Designing a nanobody against 2-hydroxychromene-2-carboxylate isomerase

The target is 2-hydroxychromene-2-carboxylate isomerase from Actinomycetota, or possibly one domain of it: MAATLYFDLGSPYVYLAVERLARFDLGDVRLRPVSLGALFKYTGRSSWGLGPDREGGMAEVERRAAEYGLPPVRWPEGWPGNYLRANRACVAAEEAGRLEPFVTTALRLAFVEGADLGGEEAYLEAARLVGLDPEAVRVRIEEQELKDRLREYTDAAHASGVVGVPTVQVGETLFWGDDRLEAAAAAANSSNKGEN

The starting nanobody, numbered sequentially rather than by an antibody scheme, is: QVQLQESGGGLVQAGDSLRLSCTTSGSTSGIYEMGWFRQAPGEEREFGASIFVFGNTNYADSVKGRFTISRDNAKNTVYLQMNSLKAEDTAVYYCAASLPLRIRPLYYFDYWGQGTQVTVSS

Folding the sequences together gives this model.
Amino acid sequence: MAATLYFDLGSPYVYLAVERLARFDLGDVRLRPVSLGALFKYTGRSSWGLGPDREGGMAEVERRAAEYGLPPVRWPEGWPGNYLRANRACVAAEEAGRLEPFVTTALRLAFVEGADLGGEEAYLEAARLVGLDPEAVRVRIEEQELKDRLREYTDAAHASGVVGVPTVQVGETLFWGDDRLEAAAAAANSSNKGEN
Amino acid sequence: QVQLQESGGGLVQAGDSLRLSCTTSGSTSGIYEMGWFRQAPGEEREFGASIFVFGNTNYADSVKGRFTISRDNAKNTVYLQMNSLKAEDTAVYYCAASLPLRIRPLYYFDYWGQGTQVTVSS
Repeated sequence: MAATLYFDLGSPYVYLAVERLARFDLGDVRLRPVSLGALFKYTGRSSWGLGPDREGGMAEVERRAAEYGLPPVRWPEGWPGNYLRANRACVAAEEAGRLEPFVTTALRLAFVEGADLGGEEAYLEAARLVGLDPEAVRVRIEEQELKDRLREYTDAAHASGVVGVPTVQVGETLFWGDDRLEAAAAAANSSNKGEN
Repeated sequence: QVQLQESGGGLVQAGDSLRLSCTTSGSTSGIYEMGWFRQAPGEEREFGASIFVFGNTNYADSVKGRFTISRDNAKNTVYLQMNSLKAEDTAVYYCAASLPLRIRPLYYFDYWGQGTQVTVSS
């Protein structure tokens, strides 16, 4: 059964999930960019990075990164910021058939090297590294069609019950969190049981 | 394709310094990480140091404080400055590069050089 991973490049938990994807038999995973800021607005929530849970949340991300064998997290200065343009760059990368390497590269620039994906330098460098033309990406992400498409992706995800990222969808079941990949893989494999 | 060419190896005495170079050629624009590994006789290849595209560096504990990795993007060259060399540093040193073409584990390296011998005598 195919799975969809909903993500926003500003999320450190998305970074943790993406780095672990290959460890699980989820089949081909469709990556779908959404706006976490819009999801927060729709659900009346706010980022833990802007509230009293910031220090504890950052420590937990760092603890999980170490547990997973990843480099020490280097937090972007000014995190969390506005990642709408970076997420639209994901849509542009999708159009060019480079979404998976673009997402992985951008998250590593952000959370391994501390680059600010709210600024164009970081997400355009991710584009260049994966073989996209940075200037074409800069132009494309400001076009109304791409703005509308990210909004449509976000609204469709929310209509399916997605309220946060990372969320893996297997059929109609949602698994919210980087620590739910095991359960998502089990669900994907159990749906194949009855086809013998 | 990326080609890697190491240079600067040789025979030195304990306490000496040596600088290794790794020049890259071919399709180098997508290189995300460059690293140095080493392999002593009869041992497995061991991570030494790496440098990421924005300059973040990592070092194995065995070389921290003695080795420094650096990059000259204009020359497509990565350096390993090795100071206070010990007999235990005797190994073949390999340059490696990784590209972000697929989801891969961090520290996975796609391309390797032929290696350069470093021998430290007492």

Every structure and binding outcome described here is computed, not measured.

Does predicted binding go up, down or stay flat after P100→L and R102→L in the binder's CDR3? Down, by a lot. The proline rests against the target's T105, L129 and V130, while the arginine has no stable partner. With both replaced, the nanobody has no reliable placement on the target. Losing proline's rigidity may unsettle the loop, but this step cannot separate the replacements. The starting design remains the incumbent, the best so far.

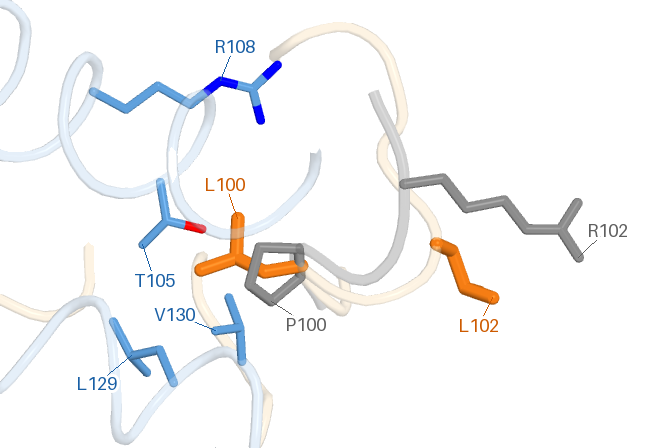
P100→L and R102→L near the target's T105, R108, L129 and V130, with old side chains in gray, new ones in orange and target residues in blue. Only one of the repeated predictions is pictured each time, with dashes for its possible hydrogen bonds; only those that persist from model to model count as bonds in the text.

Would you rate G30→R in CDR1, with L106→Q in CDR3, as positive, negative or null for predicted affinity? Strongly negative. The binder's G30 only grazes the target's L129, but its L106 lies against the target's E19, P71 and R108. The variant finds no dependable binding position. Polar glutamine may be a poor match for the proline ring and the carbon stems of those charged residues, though the new arginine could also be responsible.

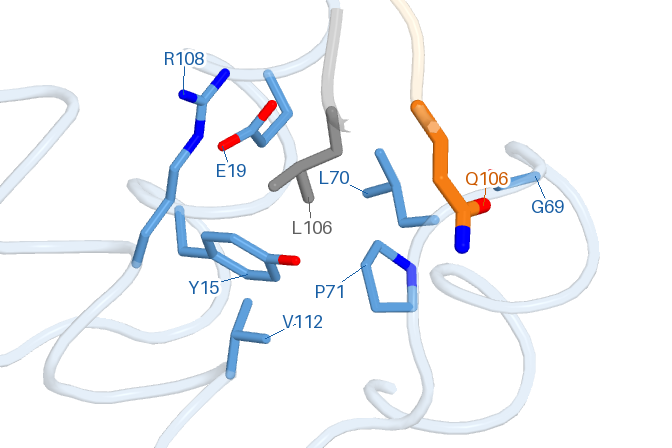
L106→Q among the target's Y15, E19, G69, L70, P71, R108 and V112.

Is modelled binding worse or better with P105→G and L106→G? Much worse. The binder's P105 just brushes the target's R108, and L106 supplies the real packing. Adjacent glycines remove that nonpolar surface and probably loosen CDR3, which could explain why no convincing complex emerges.

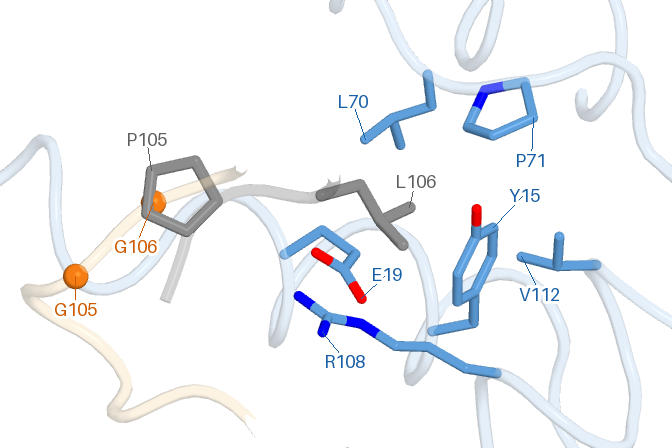
P105→G and L106→G, laid onto the earlier design's pose, with the target's Y15, E19, L70, P71, R108 and V112.

Do P100→Y and Y107→M make this a weaker binder in the prediction? Yes, far weaker. A bulky ring replaces the compact proline beside the target's L129 and V130, and a flexible chain replaces the ring lying on the target's P71. Either could spoil the fit, and the placement again becomes uncertain.

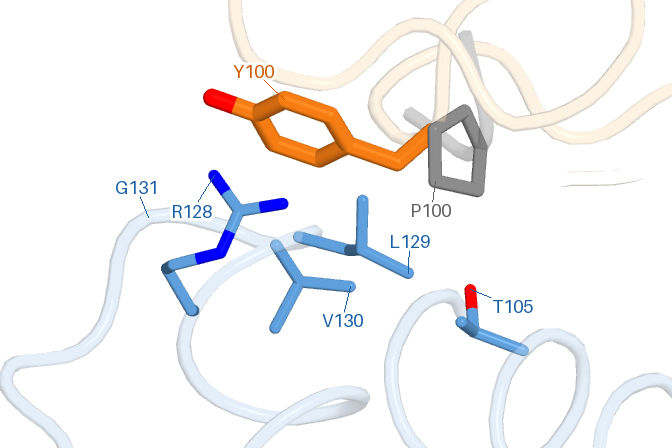
P100→Y beside the target's T105, R128, L129, V130 and G131.

Which label suits the predicted effect of G30→S alone: beneficial, detrimental or neutral? Detrimental, and heavily so. The glycine makes only glancing contact with the target's L129, yet with serine the nanobody cannot be placed with confidence. The contacts do not explain so large a loss.

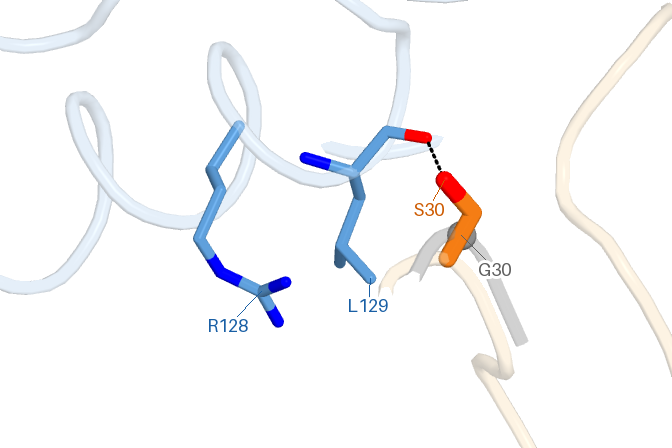
G30→S next to the target's R128 and L129.

Up, down or flat: where does computed binding go after L101→V and R104→L in CDR3? Down. The binder's residue 101 trades a faint touch on the target's P101 for packing against V130. Its residue 104 keeps a hydrogen bond to the target's R108, since that bond uses the binder's backbone. Nothing here clearly accounts for the decline, and the starting design stays the incumbent.

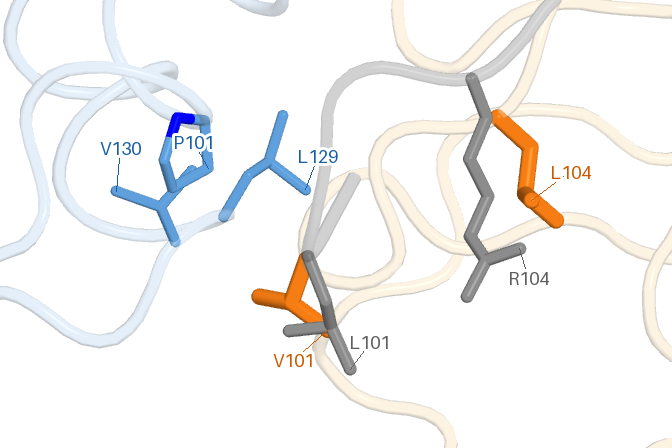
L101→V and R104→L with the target's P101, L129 and V130.

Is F54→L in CDR2 positive, negative or null for predicted affinity? Positive. The phenylalanine spreads across the target's L109, E113, A115 and E125. Leucine keeps the packing with L109 and E113, and the backbone hydrogen bond to E113, but lets go of A115 and E125. The smaller side chain may sit more comfortably against the helix, so wider contact need not mean a better fit. This variant becomes the incumbent.

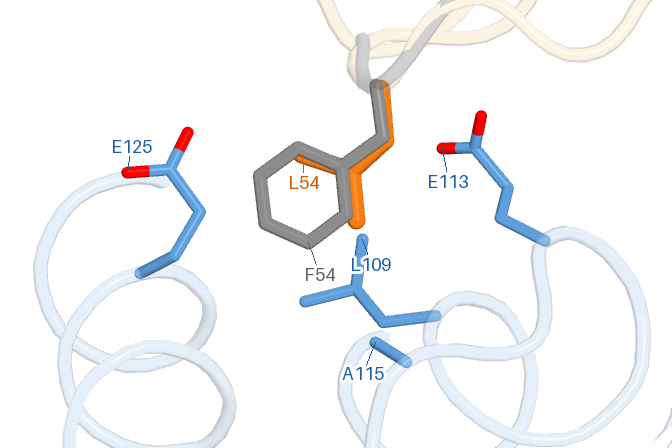
F54→L against the target's L109, E113, A115 and E125.

Is binding expected to be worse or better with S29→L in CDR1 and L54→M in CDR2? Worse. Methionine reaches the target's A115 again, but the binder's residue 29 loses its backbone hydrogen bond to the target's R128. The interface also shifts: the binder's E33 gains a salt bridge to the target's R108, while its Y32 leaves R108 and its P100 leaves L129 and V130. These losses seem to outweigh the gains, whichever replacement causes them.

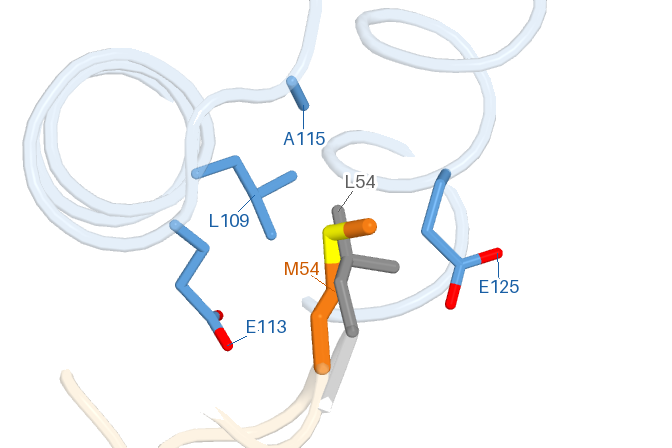
L54→M with the target's L109, E113, A115 and E125.

Might R102→G and Y107→F in CDR3 weaken predicted binding? No, they strengthen it. The arginine has no steady partner, whereas glycine comes lightly up against the target's E100, P101 and T104. Phenylalanine lies on the target's P71 just as tyrosine does, so the hydroxyl looks dispensable. The binder's I103 and P105 now reach the target's L21 and A22, respectively, while its L101 and I103 give up some other contacts. Glycine may let the loop settle differently, though the credit belongs to the pair. Both replacements join the incumbent.

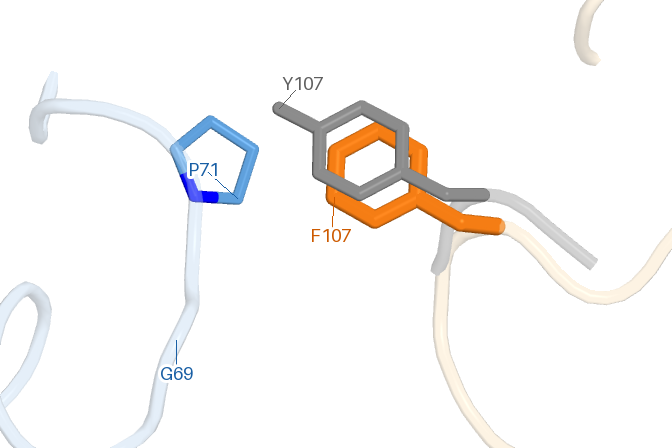
Y107→F beside the target's G69 and P71.

Are V53→L and N56→G in CDR2 predicted to be beneficial, detrimental or neutral? Severely detrimental. The binder's N56 hydrogen bonds to the backbone of the target's V112 and, through its own backbone, to E113. Glycine merely skims E113. Leucine at 53 keeps the contact with the target's L129 and adds E125, but the backbone bonds from the binder's 53 and G55 to E113 vanish, as does the one from S29 to R128. The collapse of this network probably explains the drop, despite a new bond from the binder's Y32 to E113.

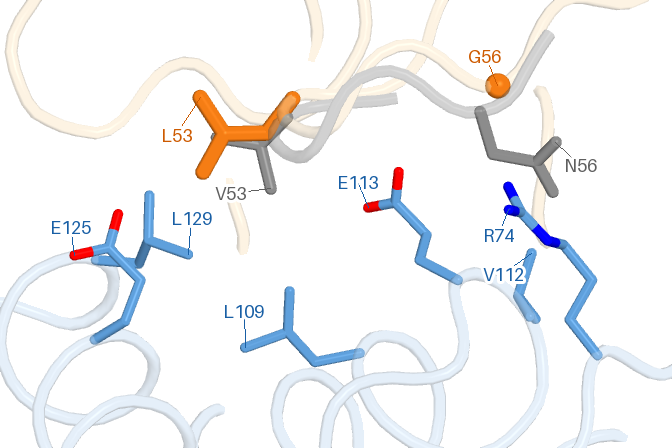
V53→L and N56→G with the target's R74, L109, V112, E113, E125 and L129.

Does modelled binding go up, down or stay flat after E33→Q in CDR1 and L106→I in CDR3? Up. Neither glutamate nor glutamine at 33 has a lasting partner on the target, and isoleucine at 106 covers the target's P71 and R108 much as leucine does. The binder's P105 even loses touch with the target's A22. The contacts leave the gain unexplained, but both replacements are carried into the new incumbent.

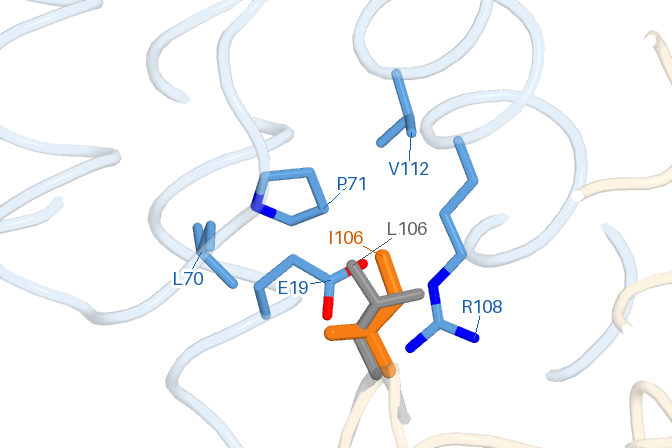
L106→I among the target's E19, L70, P71, R108 and V112.

How does P100→L rate on its own for predicted affinity: positive, negative or null? Negative. The proline nestles against the target's L129 and V130, whereas leucine meets T105 instead. A hydrogen bond that the incumbent makes from its Y32 to the target's R108 also disappears. Being hydrophobic is evidently not enough here, and proline's compact shape or fixed backbone probably matters.

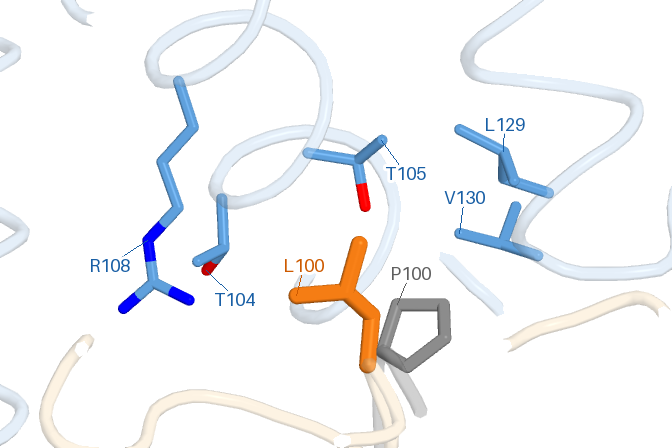
P100→L near the target's T104, T105, R108, L129 and V130.

Is computed binding worse or better with G102→L? Worse. In the incumbent, the glycine's backbone hydrogen bonds to the target's T104, while leucine holds no stable contact. The binder's I103 leaves the target's L21 and its Y32 loses the bond to R108, although its I106 picks up V112. A side chain at 102 may keep the loop from approaching the helix closely.

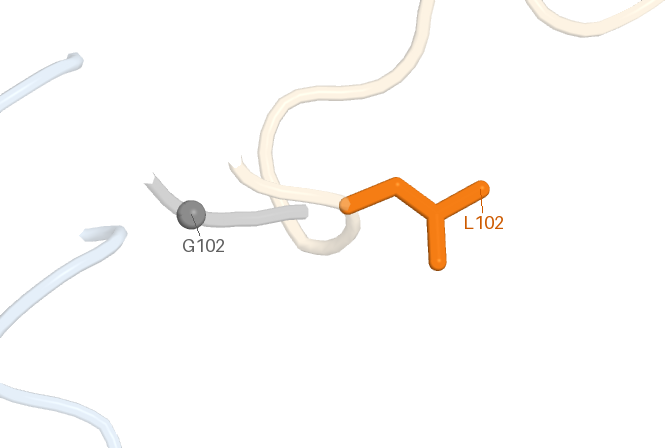
G102→L, with the old binder laid onto the new pose and no target residue close enough to be drawn.

Would G30→W in CDR1 and R104→E in CDR3 leave a weaker binder in the model? Yes, a weaker one. Tryptophan leans on the target's L129 and hydrogen bonds to the backbone of R128, so position 30 can hold a large residue in this design. Glutamate keeps the backbone bond to the target's R108 but forms no salt bridge with it, despite the opposite charge. The binder's Y32 loses its bond to R108, which may contribute to the decline.

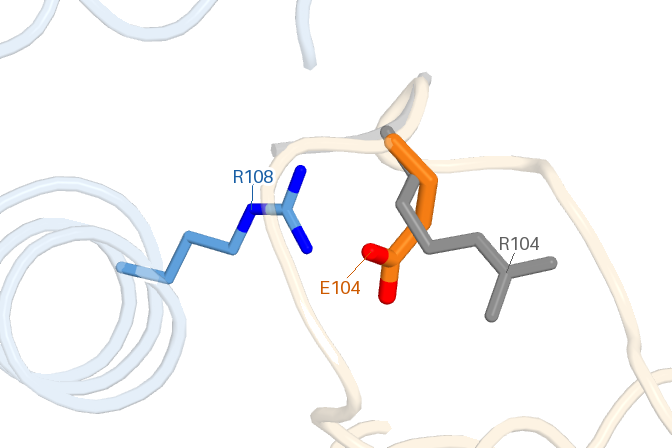
R104→E next to the target's R108.

Which label fits the predicted effect of F52→Y in CDR2 with G102→K in CDR3: beneficial, detrimental or neutral? Detrimental. Tyrosine lies against the target's V112 and E113 as phenylalanine does, and its hydroxyl finds no new bond. Lysine gives up the backbone bond to the target's T104, and the binder's I103 and Y32 lose their hold on L21 and R108. The resemblance to G102→L makes lysine the likelier cause.

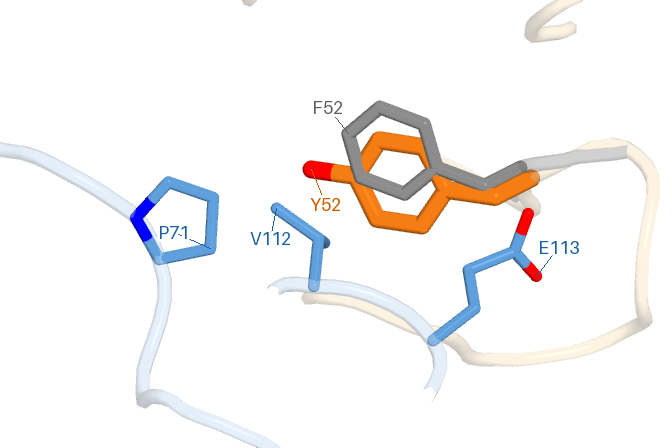
F52→Y with the target's P71, V112 and E113.

Up, down or flat for predicted binding after G102→T and I106→Y? Sharply down. Threonine loses the bond to the target's T104 and only brushes E100. Tyrosine keeps the target's P71 but exchanges R108 for L70, while the binder's F107 comes off P71 and its Y32 loses the bond to R108. The ring at 106 may crowd out its neighbor, compounding the loss of glycine.

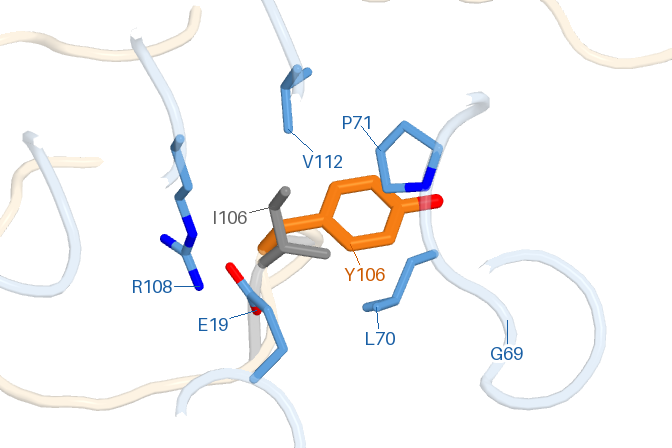
I106→Y among the target's E19, G69, L70, P71, R108 and V112.

Would you rate L54→I with G102→I as positive, negative or null for expected affinity? Negative. At 54, isoleucine preserves leucine's contacts with the target's L109 and E113. At 102, it forfeits the bond to the target's T104, and the binder again loses its I103 contact with L21 and its Y32 bond to R108. That points toward position 102, without clearing the other replacement.

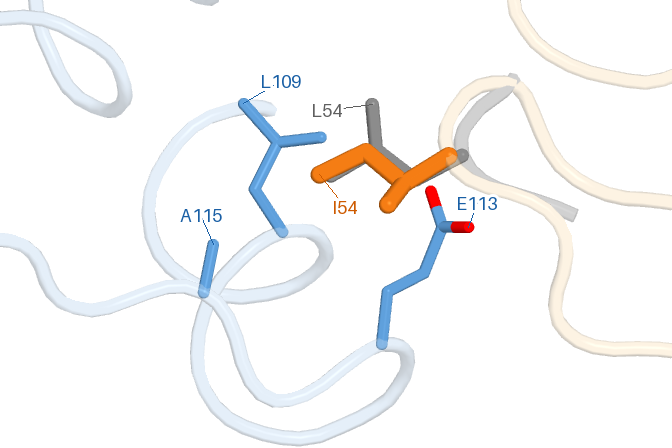
L54→I beside the target's L109, E113 and A115.

Is predicted binding worse or better with L54→F and G102→R, which restore the starting residues at both positions? Worse. Phenylalanine regains the target's A115 and E125, arginine cannot keep the bond to T104, and the binder's I103 slips off L21. Both changes run against preferences seen in earlier steps, so each may contribute. The incumbent stands.

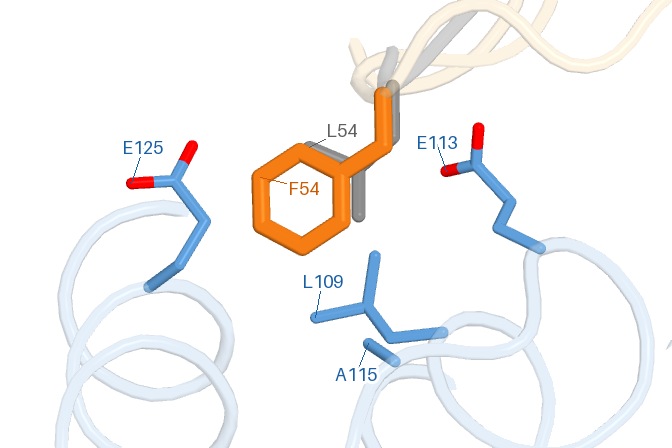
L54→F against the target's L109, E113, A115 and E125.

The best design overall carries E33→Q, F54→L, R102→G, L106→I and Y107→F. It has a confidently modelled interface and is predicted to bind far better than the starting nanobody. Its sequence is: QVQLQESGGGLVQAGDSLRLSCTTSGSTSGIYQMGWFRQAPGEEREFGASIFVLGNTNYADSVKGRFTISRDNAKNTVYLQMNSLKAEDTAVYYCAASLPLGIRPIFYFDYWGQGTQVTVSS

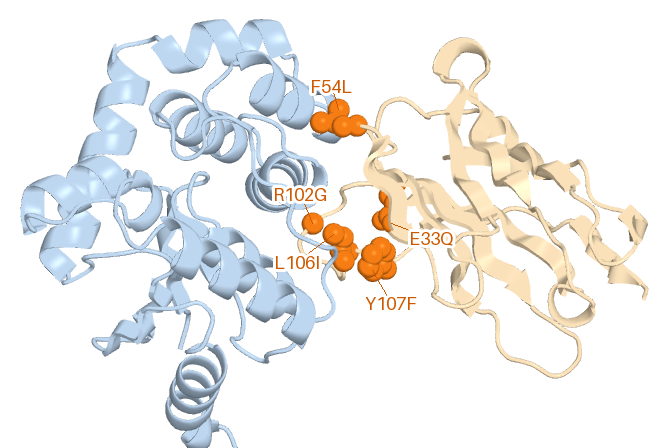
The whole final complex, with the target in pale blue, the binder in pale orange and the side chains that differ from the start as orange spheres.

For this target, the predictions favor a CDR2 that grips E113 through backbone hydrogen bonds from the binder's V53, L54, G55 and N56. The asparagine also bonds to the target's R74 and the backbone of V112, and the binder's F52 covers V112 and E113. At 54, leucine is preferred to phenylalanine against the target's L109. In CDR1, the favored arrangement has the backbone of S29 bonded to the target's R128, Y32 bonded to R108, and glycine left at 30.

In CDR3, the predictions favor proline at 100 against the target's L129 and V130, and glycine at 102 with its backbone bonded to T104. Beside it, the binder's I103 lies against the target's L21, A22, E100 and T104, and the backbone of its R104 holds R108. A branched aliphatic residue at 106 and an aromatic ring at 107 suit the target's P71.

The changes to avoid are replacing P100 or adding a side chain at 102, and probably also disturbing V53 and N56 or putting a polar, tiny or aromatic residue at 106, though those last changes appear only in pairs. Extra bulk and extra contacts do not reliably improve predicted binding here. The designs that fare best keep their backbone hydrogen bonds and their snug nonpolar packing.